# Tuning a minibinder against a bacterial DNA repair protein

A lone phenylalanine stood out on the target surface, the only aromatic residue in a site of helical alanines, scattered acidic side chains and a neighbouring strand. The target was methylated-DNA--protein-cysteine methyltransferase from Paenibacillaceae, and a 65-residue minibinder laid three strands across this site. All structures and binding changes here were predicted by a computational model, not observed.

Target sequence: MTQTMPVSIRWAQIDVEPGPLLIAASPSGLCYVGSPGASYEELERGLKRAFPGGVALDNDEDAMAQYAAQVFAYLKGEQGEFTLSLDLMGTPFQRKVWQALLDIPYGQTSSYSEIAQRIGRPDAVRAVGTAIGANPVLIGIPCHRVIGKNGALTGYRGGLEMKRHLLELERRVPSNGEIR

Starting binder: MSFEEAEKRLEEFLESVPEPGKFYPISLRSVDEDGNEYAIVAVVYKNKKGERRLYYRIFLLRRHR

In silico complex, binder last:
Amino acid sequence: MTQTMPVSIRWAQIDVEPGPLLIAASPSGLCYVGSPGASYEELERGLKRAFPGGVALDNDEDAMAQYAAQVFAYLKGEQGEFTLSLDLMGTPFQRKVWQALLDIPYGQTSSYSEIAQRIGRPDAVRAVGTAIGANPVLIGIPCHRVIGKNGALTGYRGGLEMKRHLLELERRVPSNGEIR
Amino acid sequence: MSFEEAEKRLEEFLESVPEPGKFYPISLRSVDEDGNEYAIVAVVYKNKKGERRLYYRIFLLRRHR
């Protein structure tokens, strides 16, 4: 019975620079943070793919306020780590990659090949890159912390300008929120 | 500012929320009795019932030595 019922998803918009973000959460946690300026239709399509049994979307500021506050705190440089629960909806390979991203400490970076090695798939660097690009939860899953060899920025679902901004922010703010 | 002053500031900000469906963020700096510095990050909003709501988190920014 429960496997055929739609998943209840709450969502809201956060007005931040460089453009508004749509965020959504399932009962298990944050499951979507979109690109700046991405449409409701993009959010809806992504969630319907992630939850093939169906979704019931509800614009709900009360449910989303805690997520909105953390996103603002992170972007303002006042919170080092994103600590809310995440609902990671993806293939087993994607989830393994995303879990490895979550292990990259705030203010640090990894290469694509290092992620591939960490998940036990050193020959799968290209597939790792694809999974990183498919990250449904920007900021919450820190795909911005993966960079090319020698520091090259290569891609980011939210755009390279946002990736650059997040990396700069994390270099200036201490990892646990403490400031000397 | 003290936490007491910050709380009053948040209450005033909450009463200023003009329209539903939008998050209004605010960040305040506070210092405790030991000199530790904190950020208080909040969002205020009106929910769909028209009720004014506030959600906040407190982050340690600087530990006094």

Each candidate was built from the best design so far, the incumbent, and compared with it. Residues belong to the binder unless marked as the target's.

1. Lys22Ile: a far worse binder, by prediction. Lys22 sat in a loop and only grazed target Asp15, yet with isoleucine the model could not place the binder reliably. So faint a contact did not explain the loss, although a branched, greasy side chain may have suited the loop poorly. The start remained the incumbent.

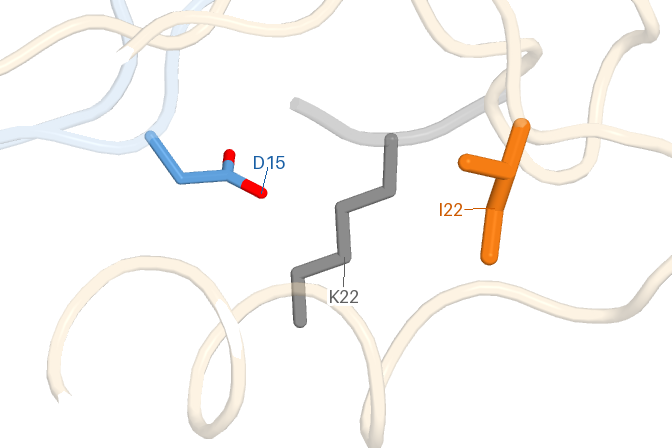
Lys22Ile laid onto the earlier pose beside target Asp15, with the old side chain gray, the new one orange and target residues blue. Here and below, any dashes link polar atoms that lie close in one sampled model; the discussion ignores those that don't recur across predictions.

2. Leu60His + Arg63His amounted to a neutral pair for predicted binding. Position 60, on the third strand, only brushed the target with either side chain. His63, in the tail, gave up the arginine's salt bridge to target Glu178, which suggested that this outlying ion pair was dispensable. Neither change was kept.

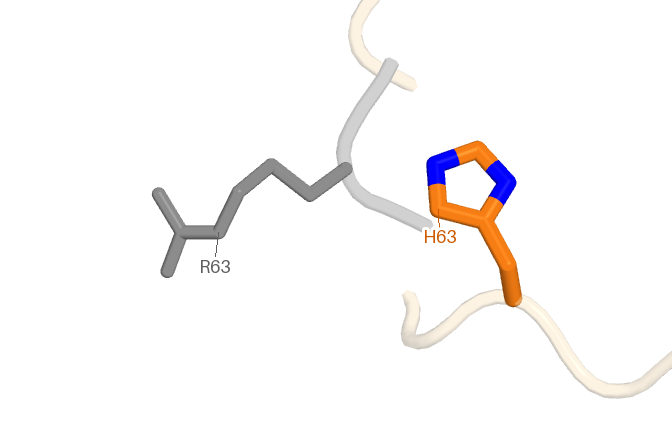
Arg63His, with the old binder laid onto the new pose and no target residue near enough to draw.

3. Phe59Tyr was set against the incumbent, and its modelled binding came out superior. On the third strand, the phenylalanine had rested against target Ala73, Glu78 and Gln79. Tyrosine stayed against target Ala73 and Gln79 and added a hydrogen bond to the latter. A ring with a polar tip plausibly suited this boundary between helix and polar loop, and the candidate became the incumbent.

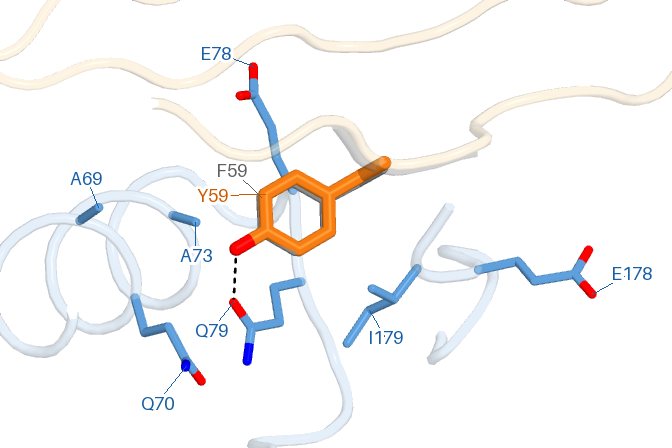
Phe59Tyr among target residues including Ala73, Glu78 and Gln79.

4. Swapping in Arg57Lys left predicted binding about equally good. The third-strand arginine had leaned on target Gln70, whereas the shorter lysine found no lasting partner. Elsewhere, Arg62 gained a salt bridge to target Glu178. Neither difference appeared to tip the balance, and Arg57 stayed.

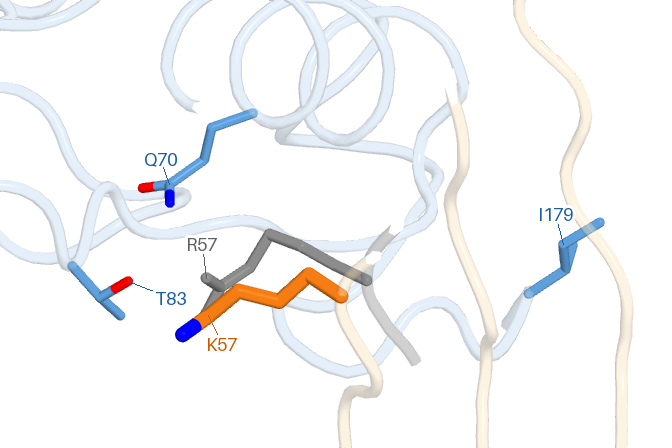
Arg57Lys with target Gln70, Thr83 and Ile179.

5. Computed binding under Tyr45Asp was severely impaired. Tyr45, on the second strand, had covered target Glu61, Asp62 and Ala65 and hydrogen-bonded to that aspartate. The candidate had no dependable bound arrangement and was dropped. Loss of the broad ring was a likely cause, perhaps aggravated by placing an acid beside two others.

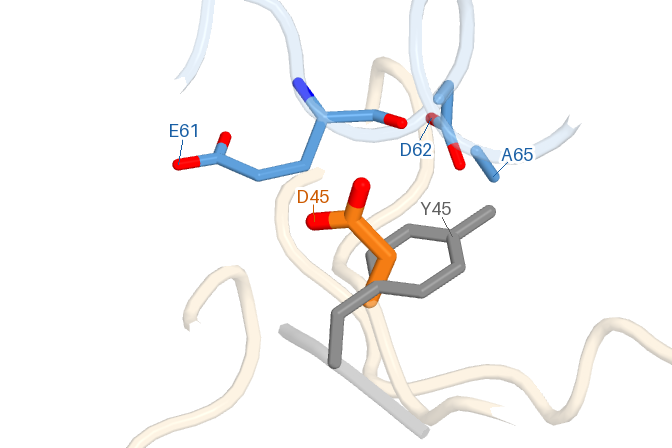
Tyr45Asp laid onto the earlier pose, with target Glu61, Asp62 and Ala65.

6. Leu60Met: probably a neutral change, according to the model. Leucine had skimmed target Asn176, Gly177 and Glu178, and methionine skimmed only the first. With so little contact, one hydrophobic side chain seemed as serviceable as another, and the incumbent stood.

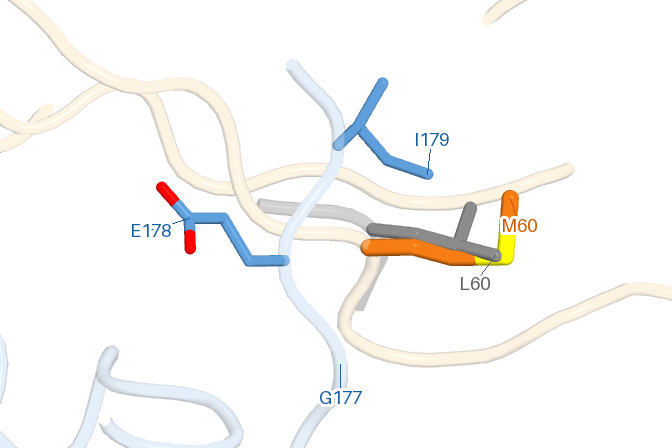
Leu60Met near target Gly177, Glu178 and Ile179.

7. Tyr45Asn was a steep downgrade to predicted binding. The tyrosine's contacts with target Glu61, Asp62 and Ala65 gave way to a complex too uncertain to interpret. Asparagine is uncharged and can form hydrogen bonds, so polarity alone apparently could not replace the ring. The change was discarded.

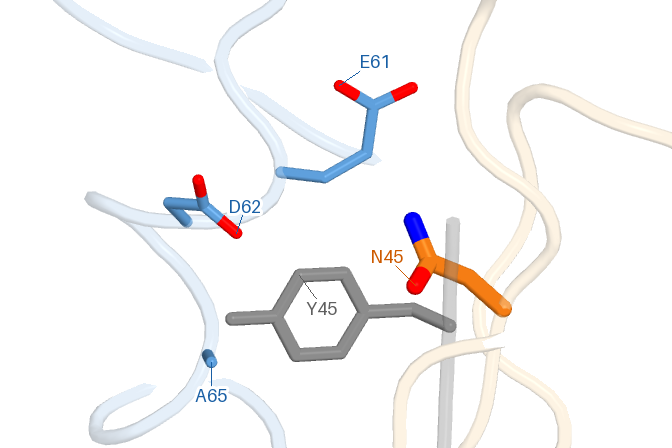
Tyr45Asn with target Glu61, Asp62 and Ala65.

8. Compared with the incumbent, Tyr45Lys proved far inferior in modelled binding. A positive charge might have complemented target Glu61 and Asp62, but no convincing placement emerged. A flexible chain presumably lacked the flat surface that tyrosine had pressed against them, and the incumbent was unchanged.

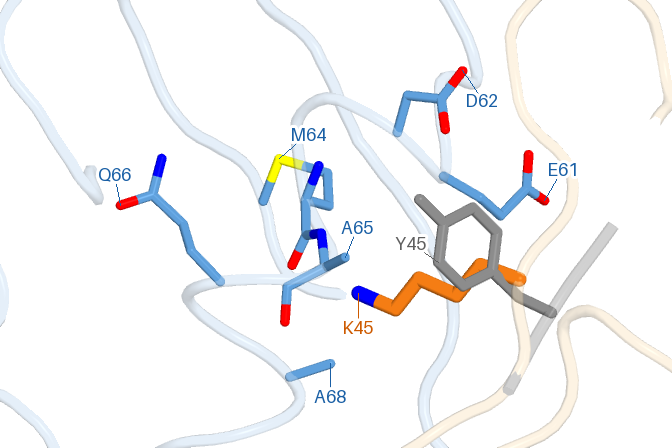
Tyr45Lys laid onto the earlier pose, with target residues including Glu61, Asp62 and Ala65.

9. Introducing Phe23Val + Pro25Trp left a much weaker predicted binder. On the first strand, Phe23 had nestled among target residues including Ala12, Ile14, Met64 and Ala68, while Pro25 lay against target Phe72. The model could not settle the new pair onto the target. Valine may have been too small or tryptophan too bulky, but their effects could not be separated, and both were dropped.

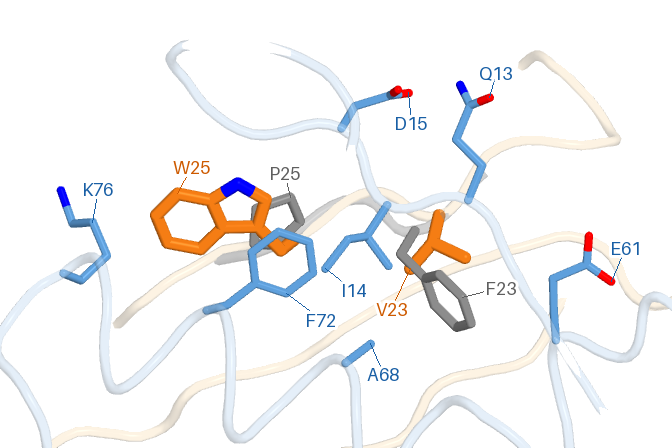
Phe23Val + Pro25Trp with target residues including Ile14, Ala68 and Phe72.

10. Predicted binding under Tyr45Trp was improved. Tryptophan kept the contacts with target Glu61, Asp62 and Ala65, including the hydrogen bond. Elsewhere, Tyr24 met target Asp15 and Pro25 reached target Ile14 and Val16, while Asn47 lost its hydrogen bond to target Asp62. Together with the earlier substitutions, this suggested that position 45 wanted a large aromatic ring able to donate a hydrogen bond. Trp45 joined Tyr59 in the incumbent.

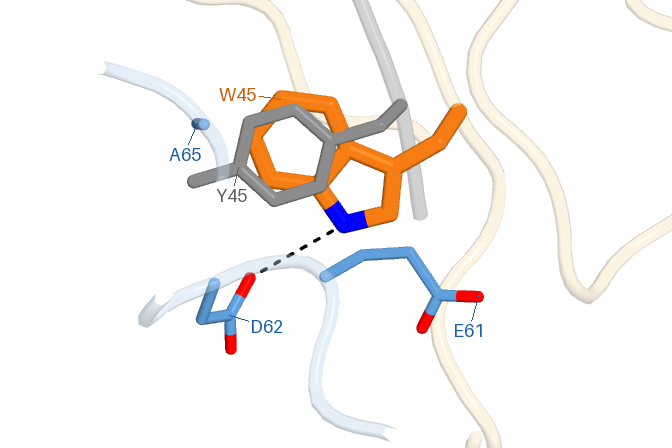
Tyr45Trp with target Glu61, Asp62 and Ala65.

11. Arg53Lys: no real difference in expected binding. The third-strand arginine had formed a salt bridge with target Asp62, which lysine only just reached. Either the bridge contributed little or a nearby positive charge sufficed. Arg53 was retained.

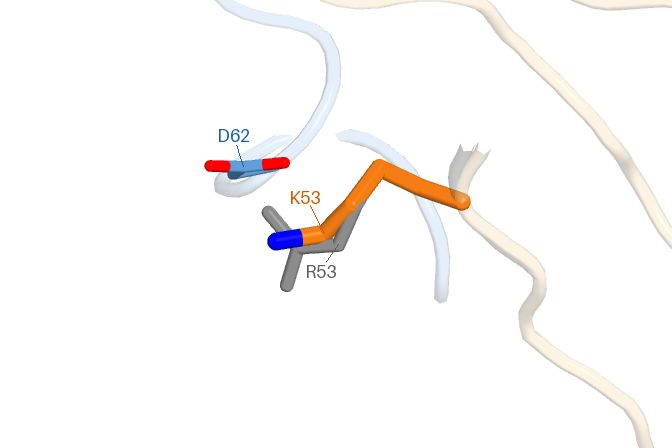
Arg53Lys beside target Asp62.

12. Gly21Ser counted as a major downgrade to computed binding. The loop glycine had made only glancing contact with target Asn59 and Glu61, and the serine version could not be positioned with any certainty. Those contacts offered little explanation. Glycine allows backbone angles that strain other residues, so the turn into the first strand may have depended on it. Gly21 stayed.

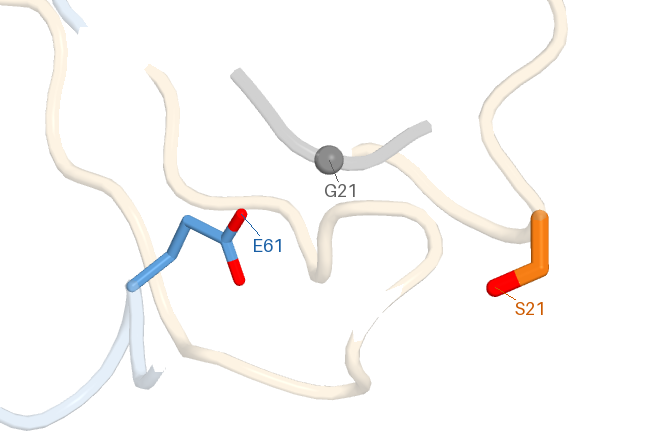
Gly21Ser laid onto the earlier pose, near target Glu61.

13. Ile26Tyr + Tyr59Lys was weighed against the incumbent, and its predicted binding was far poorer. Position 26, on the first strand, grazed target Phe72 before and after. Lys59 lay against target Glu78, abandoning the tyrosine's hold on target Ala73 and Gln79. Ser27 gained contact with target Phe72, but Lys22 and Tyr24 lost target Asp15, and Pro25 lost target Ile14. The missing ring at 59 was a plausible cause, though neither change was tested alone. Both were rejected.

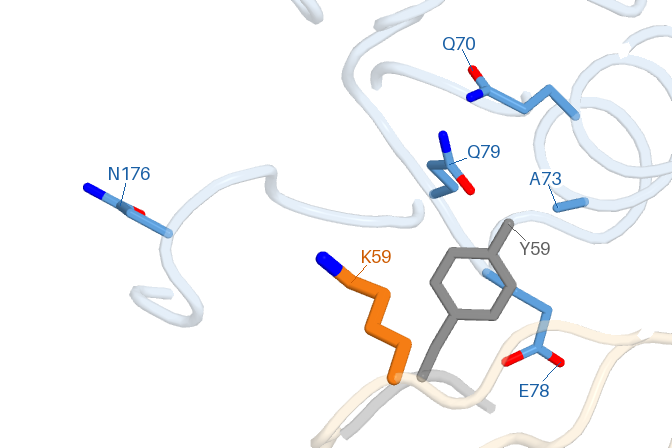
Tyr59Lys with target residues including Ala73, Glu78 and Gln79.

14. Swapping in Phe23Ile gave a stronger predicted binder. Isoleucine still fitted against target Ala12, Glu61, Met64 and Ala68, and kept the backbone hydrogen bonds to target Gln13 and Asp15, but shed the packing against target Gln13, Ile14 and Ala65. Ser27 shifted from target Lys76 to Phe72, and Lys22 lost target Asp15. These contacts did not readily explain the gain, though isoleucine's preference for strands may have steadied the backbone pairing. The change was carried forward.

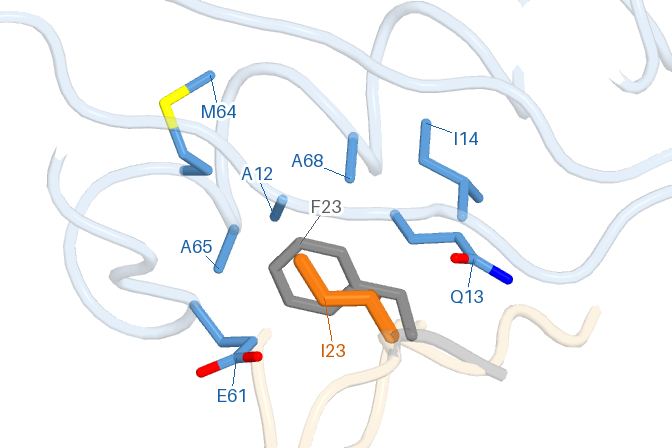
Phe23Ile among target residues including Ala12, Ile14, Met64 and Ala68.

15. Modelled binding under Gly21Asn + Ser27Phe was badly impaired. Asn21 brushed the same target residues as glycine had. Phe27 spread over target Phe72, Lys76 and Glu78 but lacked the serine's hydrogen bond to that glutamate, and Arg29 lost its salt bridge to it. Val43 and Tyr55 also came away from target Ala65. Because replacing Gly21 had already been costly by itself, the phenylalanine could not be singled out. Neither change was adopted.

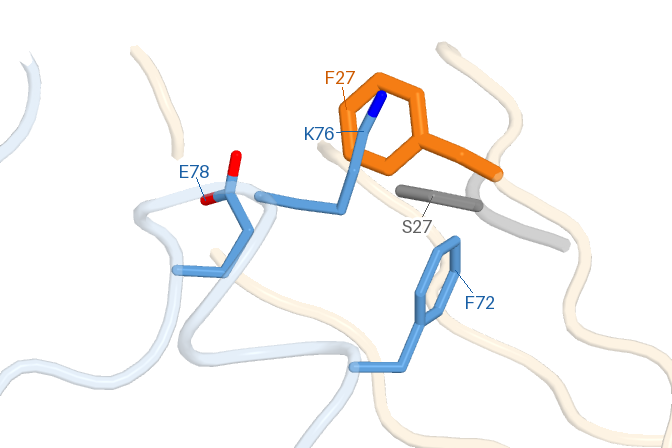
Ser27Phe with target Phe72, Lys76 and Glu78.

16. Lys48Gln: predicted to bind about as well. The loop lysine had hydrogen-bonded to target Asn59 and formed a salt bridge with target Glu61, while glutamine merely skirted both. Water competes for exposed polar partners, which may have made these bonds cheap to lose. The incumbent kept Lys48.

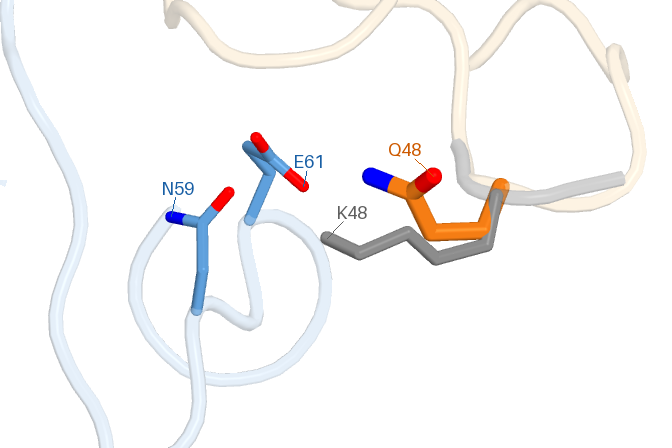
Lys48Gln with target Asn59 and Glu61.

17. Val44Ala + Arg57Glu was an upgrade to predicted binding. Position 44, on the second strand, had no persistent target contact in either form. Arg57 had only grazed target Gln70, and Glu57 grazed target Gln66 as well. Val41 gained target Ala69, while Ser27 lost target Phe72 and Tyr59 lost its hydrogen bond to target Gln79. The contacts left the gain unexplained, and neither change could be credited alone. Both were kept.

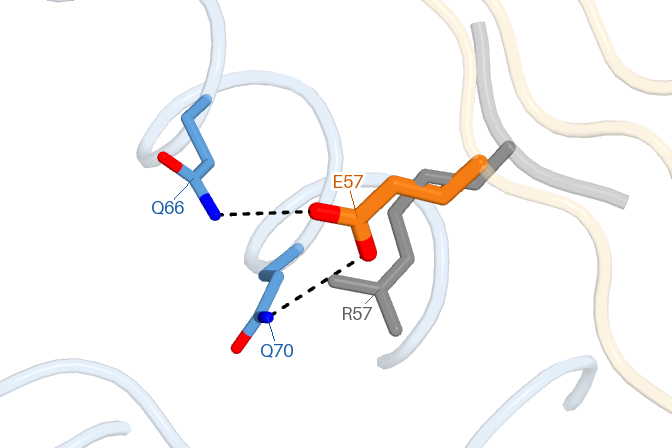
Arg57Glu with target Gln66 and Gln70.

That candidate was the best overall. It carried Phe23Ile + Val44Ala + Tyr45Trp + Arg57Glu + Phe59Tyr and was predicted to bind far better than the start.

Final binder: MSFEEAEKRLEEFLESVPEPGKIYPISLRSVDEDGNEYAIVAVAWKNKKGERRLYYEIYLLRRHR

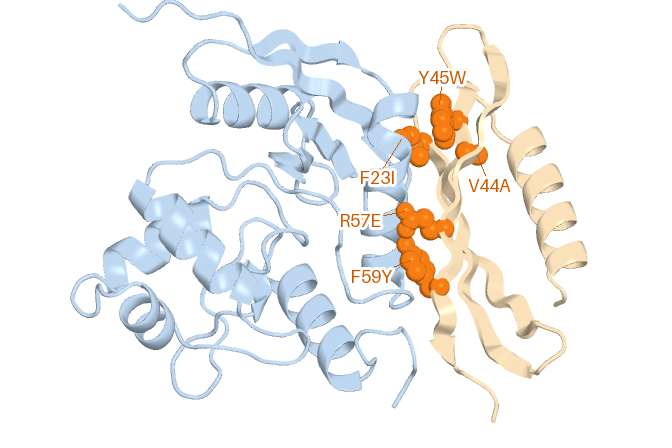
The final complex, with the target pale blue, the binder pale orange and side chains that differ from the start as orange spheres.

Against this target, the predictions favored an interface carried by positions 23, 45 and 59. Isoleucine did best at 23, beside target Met64, with its backbone paired to target Gln13 and Asp15. Position 45 called for an aromatic hydrogen-bond donor, preferably tryptophan, over target Glu61, Asp62 and Ala65. Tyrosine was preferred at 59, against target Ala73 and Gln79. Around them, the best model placed Pro25 on target Phe72, laid Val41, Val43 and Tyr55 across the target's helical alanines, and held target Glu78 with Ser27 and Arg29. Ala44 and Glu57 were favored as a pair.

The predictions disfavored aspartate, asparagine or lysine at 45, replacing Gly21, and isoleucine at 22. Val23, Trp25, Tyr26, Phe27 and Lys59 were tried only in pairs, all of which fared poorly, so they remained suspects. The salt bridges from positions 48, 53 and 63 could each be given up with little predicted effect.